# Side-chain chemistry in a nanobody against a DUF6504 family protein

A protein surface that mixes charged, polar and oily groups poses a problem of matching. A binder must cover the nonpolar patches while giving each charge or hydroxyl it buries a partner to replace the water it displaces. The site considered here, on a DUF6504 family protein from Alicyclobacillus, is such a surface, built from strands and adjoining loops. The binder is a nanobody of 114 residues. Every structure below is a model, and every effect on binding is a prediction drawn from those models, not a measurement.

Target sequence: MSRILHRSIEILEFASDGFTPRVFQDRGVIRVITDLIDRWAESGDWLNGERDRWVFRILTEDMSVFDIERVEEPVLGAETRSTAVDPVRYGVRWYLYRVWD

Starting nanobody: QVQLVESGGGLVQVGGSLRLSCVVSGSTFSKGLVGWYRQAPGKRREMVADITGRGSIDYAGSVKGRFTISRDNAKKTSYLQMNNVKPEDTGVYYCRLIGSGSYWGQGTQVTVSS

In silico complex, binder last:
Amino acid sequence: MSRILHRSIEILEFASDGFTPRVFQDRGVIRVITDLIDRWAESGDWLNGERDRWVFRILTEDMSVFDIERVEEPVLGAETRSTAVDPVRYGVRWYLYRVWD
Amino acid sequence: QVQLVESGGGLVQVGGSLRLSCVVSGSTFSKGLVGWYRQAPGKRREMVADITGRGSIDYAGSVKGRFTISRDNAKKTSYLQMNNVKPEDTGVYYCRLIGSGSYWGQGTQVTVSS
Repeated sequence: MSRILHRSIEILEFASDGFTPRVFQDRGVIRVITDLIDRWAESGDWLNGERDRWVFRILTEDMSVFDIERVEEPVLGAETRSTAVDPVRYGVRWYLYRVWD
Repeated sequence: QVQLVESGGGLVQVGGSLRLSCVVSGSTFSKGLVGWYRQAPGKRREMVADITGRGSIDYAGSVKGRFTISRDNAKKTSYLQMNNVKPEDTGVYYCRLIGSGSYWGQGTQVTVSS
């Protein structure tokens, strides 16, 4: 079974590819990723302002399975200043989306 | 209190081999990620290799095929076997443990000479 969590997390370490998470922190708990089970891109609903994202299904050291998401989001306040000359700046945000119980 | 002590550094000839050790005390070693990092003068500290408690291993591209990371959970020790060393491998090598907290050793110098 799975539960939707959808909360912000911090990636503390990446794998050597600079893209795949290795260690993250979720509400003060440090979790070590031992395996990447799957990775895929999901198209966003651009009509509703949703951006494309990468989803990583991962196994942690304590044998939990999570889906975590990498999303490019506008930098806070930057979207109100975007012009044709000054493109919107995006930051990468990571979310703990789902846990598989 | 968690302590990490690196050893095995020193002078090694180009193409030679060296084995580094990191002994950990005061922690639940078997569940933590152990990593080796290095820093050359004027450069940022970079990841070399890491290994999880369950044995999942990752290597930096620059050392893949030449270095081997391992761990012995009974001895609370991680090893970095450095083979076919190159001048660019020169630097201070640090051991790191990530688990309930993040801890660093003091480092051991590796110098590759021709």

Residues are numbered sequentially along each chain, not by an antibody scheme. Mutations are always in the nanobody, and each mutant is compared with the reference, the best design up to that point.

## Valine in place of Asp58

Asp58, in CDR2, rests against the target's Ser16 and hydrogen-bonds to its side chain and backbone. Valine here is predicted to be severely damaging, and the mutant has no reliable docked arrangement. A hydrocarbon side chain cannot accept hydrogen bonds, which probably leaves the serine without its partner.

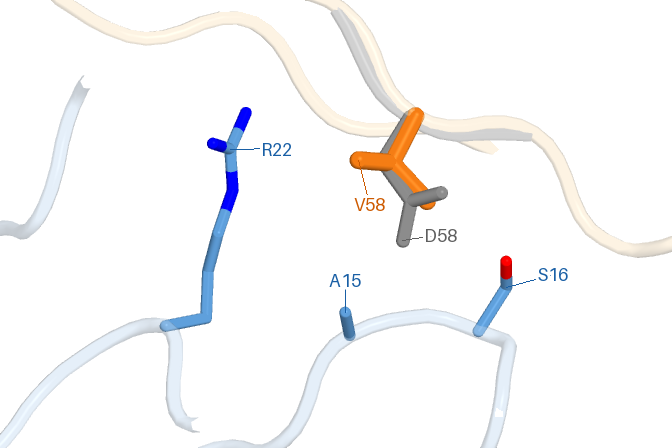
Val58 (orange) and the old aspartate (gray) near target Ala15, Ser16 and Arg22 (blue), with the mutant laid onto the earlier pose. Here and below, any dashes link polar atoms that lie close in one sampled model; only those that persist from model to model count as bonds in the text.

## Glutamate in place of Ile51

Ile51 of CDR2 has no steady contact with the target. Its replacement is computed to be highly unfavorable, leaving the pose uncertain. Interface contacts do not explain this. The isoleucine may face inward and support the loop, where a charge would be costly.

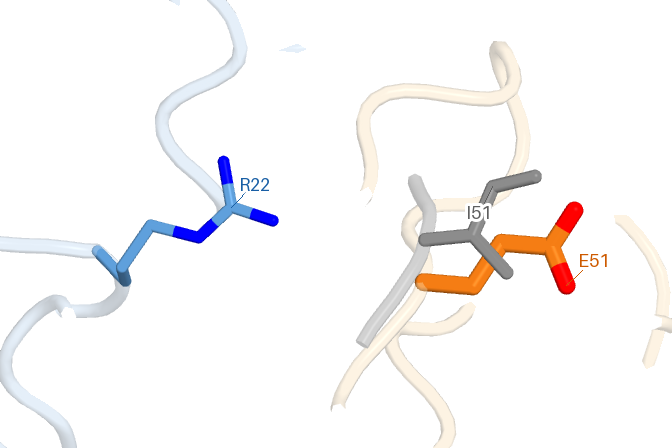
Position 51, isoleucine and glutamate, with target Arg22.

## Tyrosine in place of Arg54

Arg54, also in CDR2, lies against the target's Glu61 and is hydrogen-bonded to it. With tyrosine, the predicted damage is large and no dependable complex emerges. A plausible reason is that a neutral, rigid ring suits this acidic region less well than a flexible cation does.

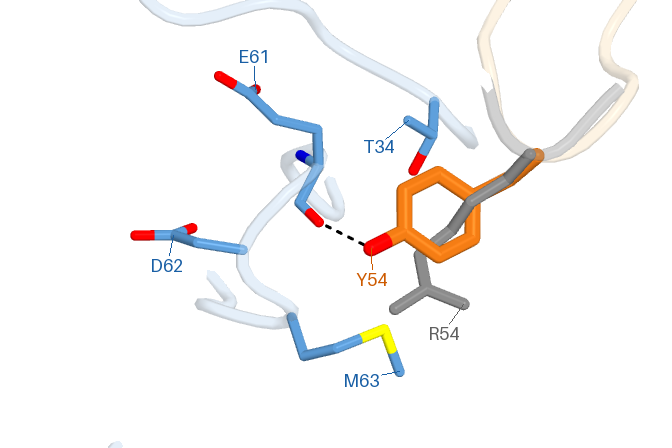
Tyrosine in place of Arg54, with target Thr34, Glu61, Asp62 and Met63.

## Glutamate in place of Asp58

This mutation keeps the carboxylate that engages the target's Ser16 but adds a methylene group. It is computed to be strongly unfavorable, with no settled pose. Charge alone evidently does not suffice, and the hydrogen bonds probably require the shorter reach of aspartate.

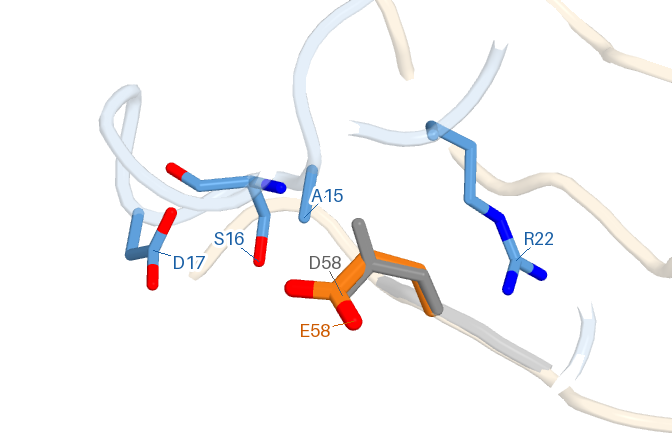
Glu58 laid onto the earlier pose, near target Ala15, Ser16, Asp17 and Arg22.

## Asparagine in place of Ser56

Ser56 of CDR2 hydrogen-bonds to the target's Arg22 and to the backbone of Thr34, against which it also sits. Asparagine is predicted to be advantageous, and this mutant becomes the reference.

The same interactions persist, while the nanobody's Leu33 loses its packing with target Val32, and Gly53 its backbone bond to target Glu61. The amide may fit this polar spot better, but the contacts alone do not account for the gain.

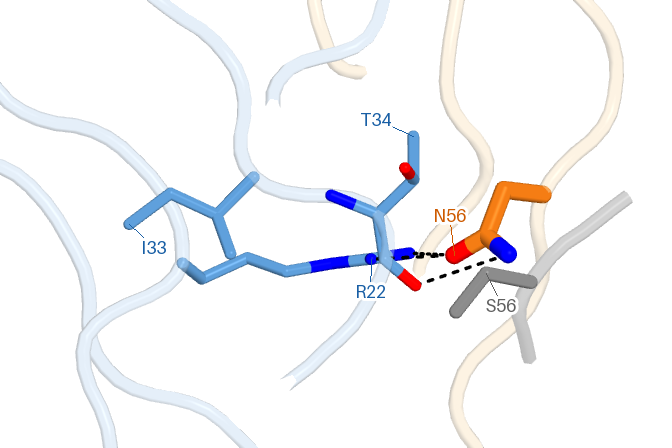
Asparagine in place of Ser56, beside target Arg22, Ile33 and Thr34.

## Asparagine in place of Leu33 and arginine in place of Asn56

Leu33 of CDR1 now only grazes the target's Arg22 and Val23, while Asn56 bonds to Arg22 and Thr34. Together the mutations are predicted to be very damaging, and the binder cannot be placed with confidence. One removes a nonpolar side chain and the other brings a positive charge toward Arg22. Either could be responsible.

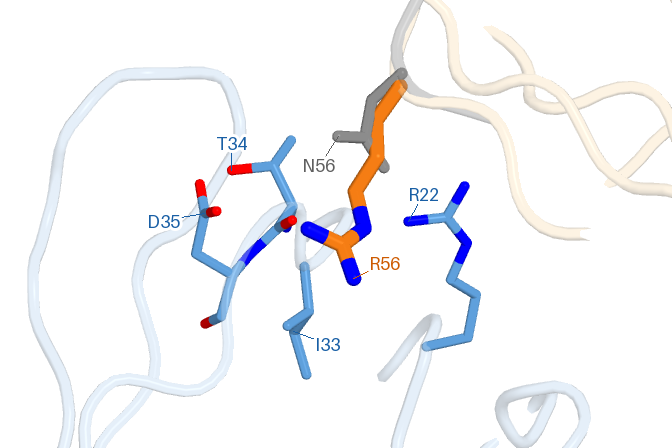
Arg56 laid onto the earlier pose, with target Arg22, Ile33, Thr34 and Asp35.

## Glutamate in place of Asp58, with Asn56 present

In the current reference, Asp58 still bonds to the side chain and backbone of the target's Ser16. Lengthening it is again computed to be highly unfavorable, and the pose is unresolved. The apparent need for a short side chain thus holds in both backgrounds.

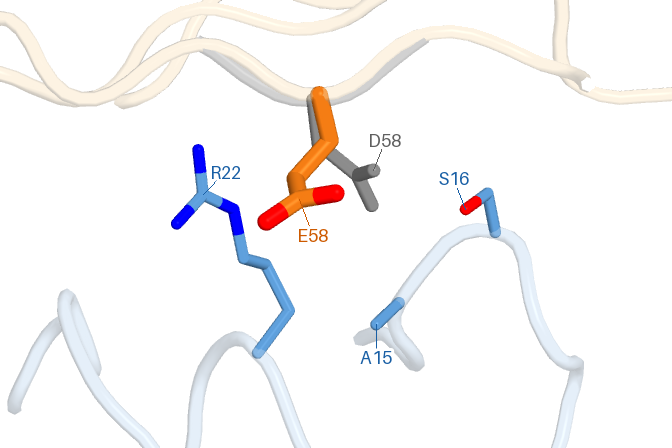
Glu58 laid onto the earlier pose, near target Ala15, Ser16 and Arg22.

## Serine in place of Gly53 and glutamine in place of Gly99

Gly53 in CDR2 makes only slight contact with the target's Glu61, as does Gly99 in CDR3 with the target's Ile30. The pair is computed to be favorable, and both mutations enter the reference.

Ser53 hydrogen-bonds to Glu61, while Gln99 remains peripheral. CDR1 also engages Glu61, through packing by Lys31 and a backbone bond from Gly32. The nanobody's Thr52 gives up target Val32 and Glu61 to rest on Thr34, and its Tyr37 loses a hydrogen bond to target Glu13. Better pairing of Glu61 is a reasonable explanation, although neither mutation is tested alone.

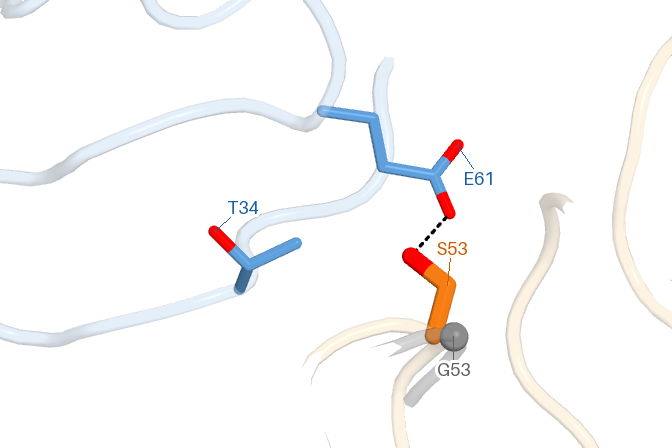
Serine in place of Gly53 near target Thr34 and Glu61, with the old binder laid onto the new pose.

## Glutamate in place of Ile57

Ile57 of CDR2 just brushes the target's Arg22. Glutamate is predicted to be tolerated, with no clear gain, so the reference stands. The new carboxylate forms no salt bridge with the arginine, suggesting that a nearby opposite charge achieves little unless it is well directed. Elsewhere, Arg54 gains contact with target Asp35, and framework Met47 loses contact with target Ser16.

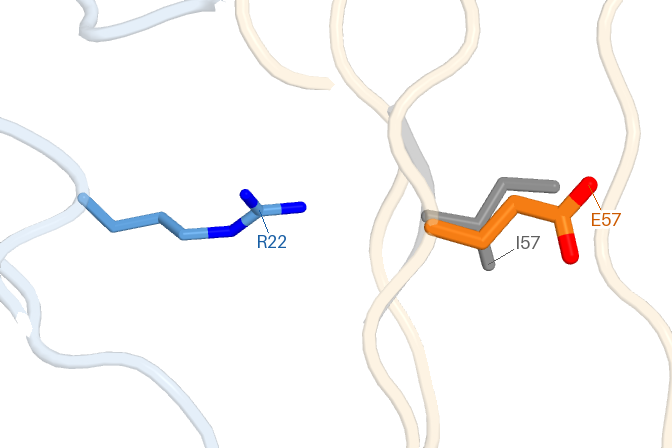
Glutamate in place of Ile57, with target Arg22.

## Leucine in place of Ile98

Ile98 of CDR3 lies against the target's Glu13 and Val23. The computed effect of its isomer is neutral, and isoleucine is kept. Leu98 retains only Val23. Thr52 gains a bond to the backbone of target Thr34, while Lys31 and Leu33 lose packing with target Glu61 and Arg22, respectively. Nonpolar cover for Val23 may matter more than exact shape.

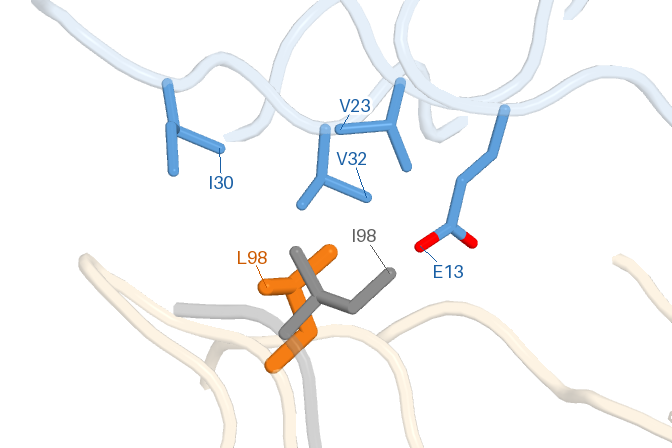
Leucine in place of Ile98, among target Glu13, Val23, Ile30 and Val32.

## Threonine in place of Asp50

Asp50 of CDR2 forms a salt bridge with the target's Arg22. Threonine is predicted to be severely damaging and yields no credible pose. A neutral hydroxyl probably cannot compensate an arginine that the binder partly shields from water.

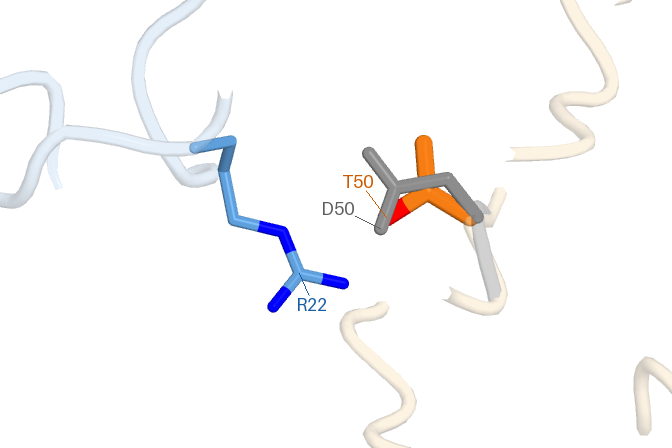
Thr50 laid onto the earlier pose, with target Arg22.

## Tyrosine in place of Arg96

Arg96 of CDR3 pairs its charge with the target's Glu13. The computation finds tyrosine strongly unfavorable, and the binder's position becomes uncertain. A phenol can donate a hydrogen bond but supplies no positive charge, so the lost salt bridge is the likely cause.

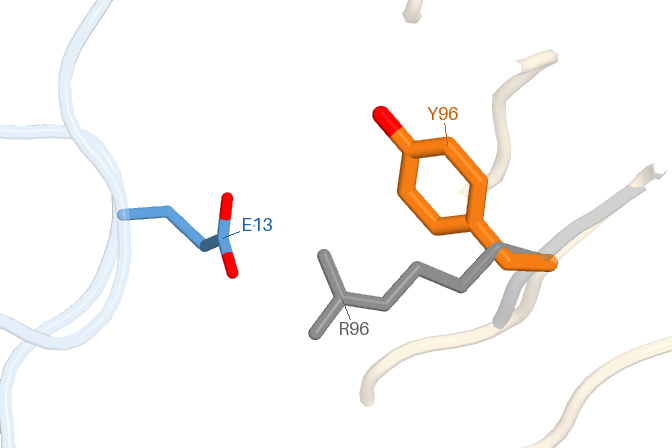
Tyr96 laid onto the earlier pose, with target Glu13.

## Phenylalanine in place of Ile98

Here an aromatic ring replaces the side chain that covers the target's Glu13 and Val23. It is predicted to be tolerated without benefit, and the reference is unchanged. Phe98 keeps those contacts and reaches target Leu12, while framework Tyr37 packs against Glu13 and hydrogen-bonds to it. However, the nanobody's Asp50 now lies close to Glu13, and repulsion between the acids may offset the added contact.

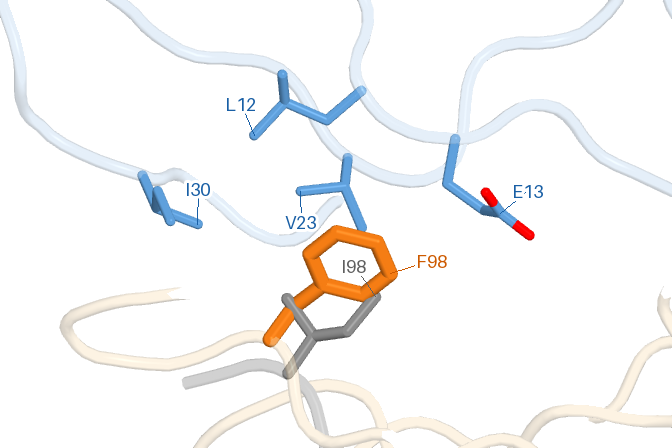
Phenylalanine in place of Ile98, among target Leu12, Glu13, Val23 and Ile30.

## Leucine in place of Asp58

Asp58 now nestles against the target's Ala15 as well as bonding to Ser16. For leucine, the prediction is heavy damage and no trustworthy pose. Leucine resembles aspartate in outline but lacks its oxygens. Taken with valine and glutamate, this suggests that both polarity and length matter.

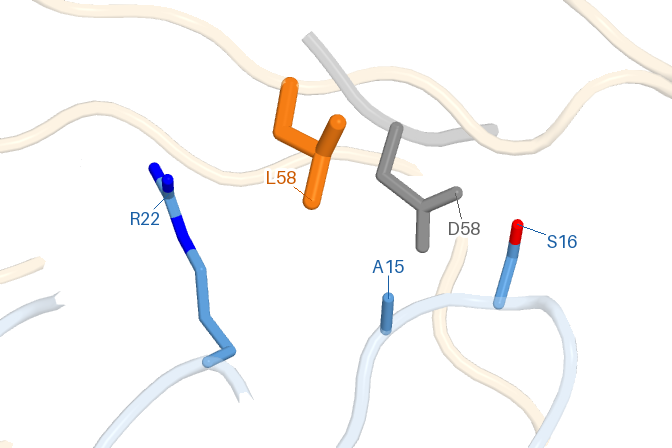
Leucine in place of Asp58, near target Ala15, Ser16 and Arg22.

## Histidine in place of Thr52 and tryptophan in place of Arg54

In the reference, Thr52 rests on the target's Thr34. Arg54 lies against target Thr34 and Leu59 and forms a salt bridge with Asp35. The double mutant is computed to be highly unfavorable, with no convincing complex. The rings may crowd this region, and the salt bridge is forfeited. The result echoes Tyr54, but the two mutations cannot be judged separately.

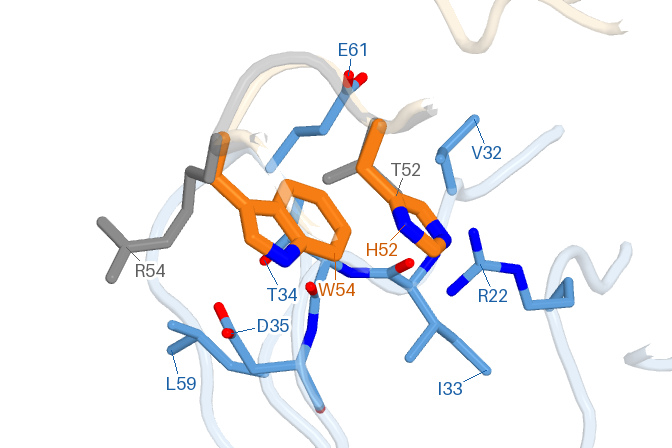
His52 and Trp54 laid onto the earlier pose, with target residues including Thr34, Asp35, Leu59 and Glu61.

## Arginine in place of Gly32 and threonine in place of Ile51

The nanobody's Gly32 bonds through its backbone to the target's Glu61, and Ile51 scarcely reaches target Arg22. This combination is predicted to be very damaging, and its pose is undetermined. Arginine may not fit where glycine approaches so closely, or threonine may weaken support for CDR2. The outcome does not distinguish them.

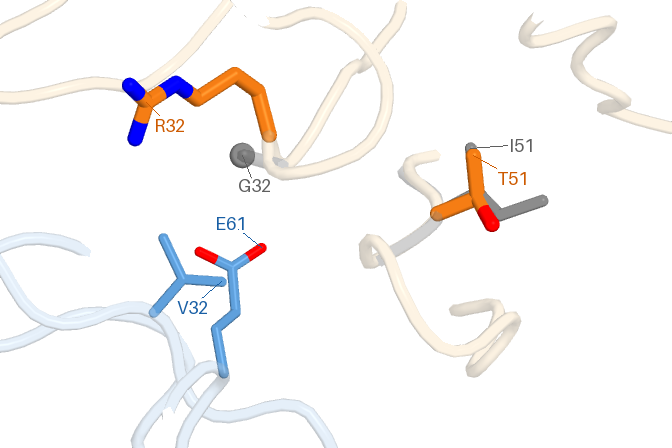
Arg32 and Thr51 laid onto the earlier pose, with target Val32 and Glu61.

## Leucine in place of Ser100

Ser100 of CDR3 has only glancing contact with the target's Ile30. Leucine is computed to be unfavorable, though less drastically than the preceding mutant. Its contact with Ile30 is equally slight, so the interface offers no clear explanation. It may expose nonpolar surface without burying any in return.

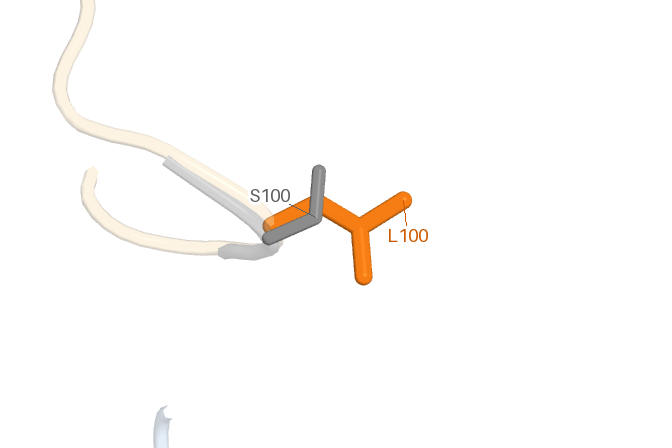
Leucine in place of Ser100, with no target residue close enough to be drawn.

## Valine in place of Leu33

Leu33 now sits against the target's Arg22, Val23 and Val32. Shortening it to valine is predicted to be severely damaging, and no reliable pose remains. Valine is also hydrophobic, so the position probably needs leucine's reach and shape to fill the space over these residues.

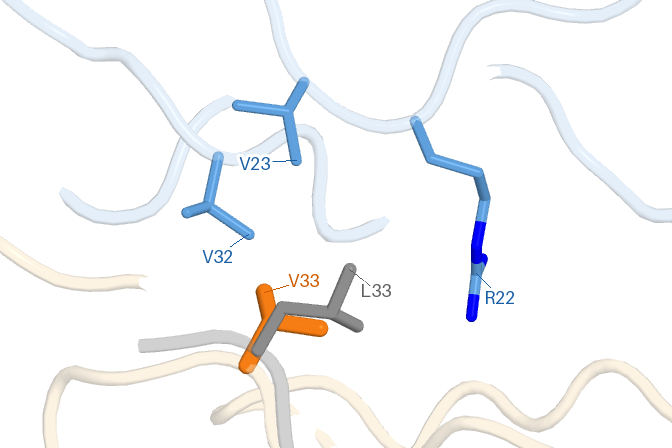
Val33 laid onto the earlier pose, with target Arg22, Val23 and Val32.

## Proline in place of Thr52

Thr52 of CDR2 leans on the target's Thr34. Proline is computed to be favorable and joins the reference.

Pro52 packs against both Thr34 and Arg22 of the target. The nanobody's Asn56 gains a backbone-to-backbone hydrogen bond with Thr34 while losing its side-chain bond to Arg22, and Arg54 shifts its packing from Thr34 to target Met63. The compact ring may both fill space and hold CDR2 in a suitable conformation.

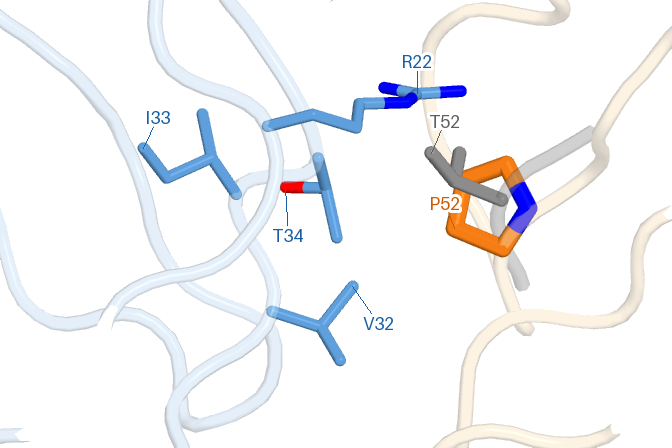
Proline in place of Thr52, with target Arg22, Val32, Ile33 and Thr34.

## The resulting design

The best design carries Pro52, Ser53, Asn56 and Gln99. It is computed to be far more favorable than the starting nanobody, and its interface is modeled with confidence.

Final sequence: QVQLVESGGGLVQVGGSLRLSCVVSGSTFSKGLVGWYRQAPGKRREMVADIPSRGNIDYAGSVKGRFTISRDNAKKTSYLQMNNVKPEDTGVYYCRLIQSGSYWGQGTQVTVSS

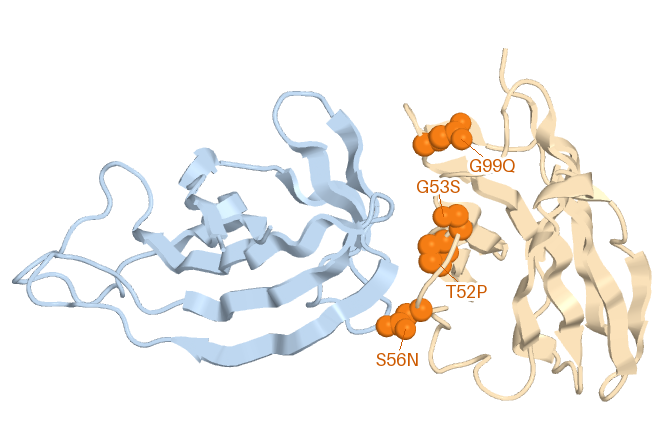
The whole final complex, with the target in pale blue, the nanobody in pale orange and the mutated side chains as orange spheres.

## What this target asks of a binder

The predictions favor keeping the binder's charges paired: Asp50 with target Arg22, Arg96 with target Glu13, and Arg54 with target Asp35. At the target's Ser16 they favor the short carboxylate of Asp58, accompanied by the backbone of Tyr59 and packing from Met47.

Over the target's strands, the models prefer leucine at binder position 33, while position 98 accepts isoleucine, leucine or phenylalanine against Val23. Near target Arg22 and Thr34 they favor a compact proline at 52 and asparagine at 56. Target Glu61 is met by Lys31, the backbone of Gly32 and the hydroxyl of Ser53, whose predicted benefit is seen only together with Gln99.

The changes to avoid, on these predictions, are neutralizing a salt-bridge partner, lengthening Asp58 or making it nonpolar, shortening Leu33, and placing leucine at the peripheral position 100. Ile51 is also best left alone, even though it hardly meets the target.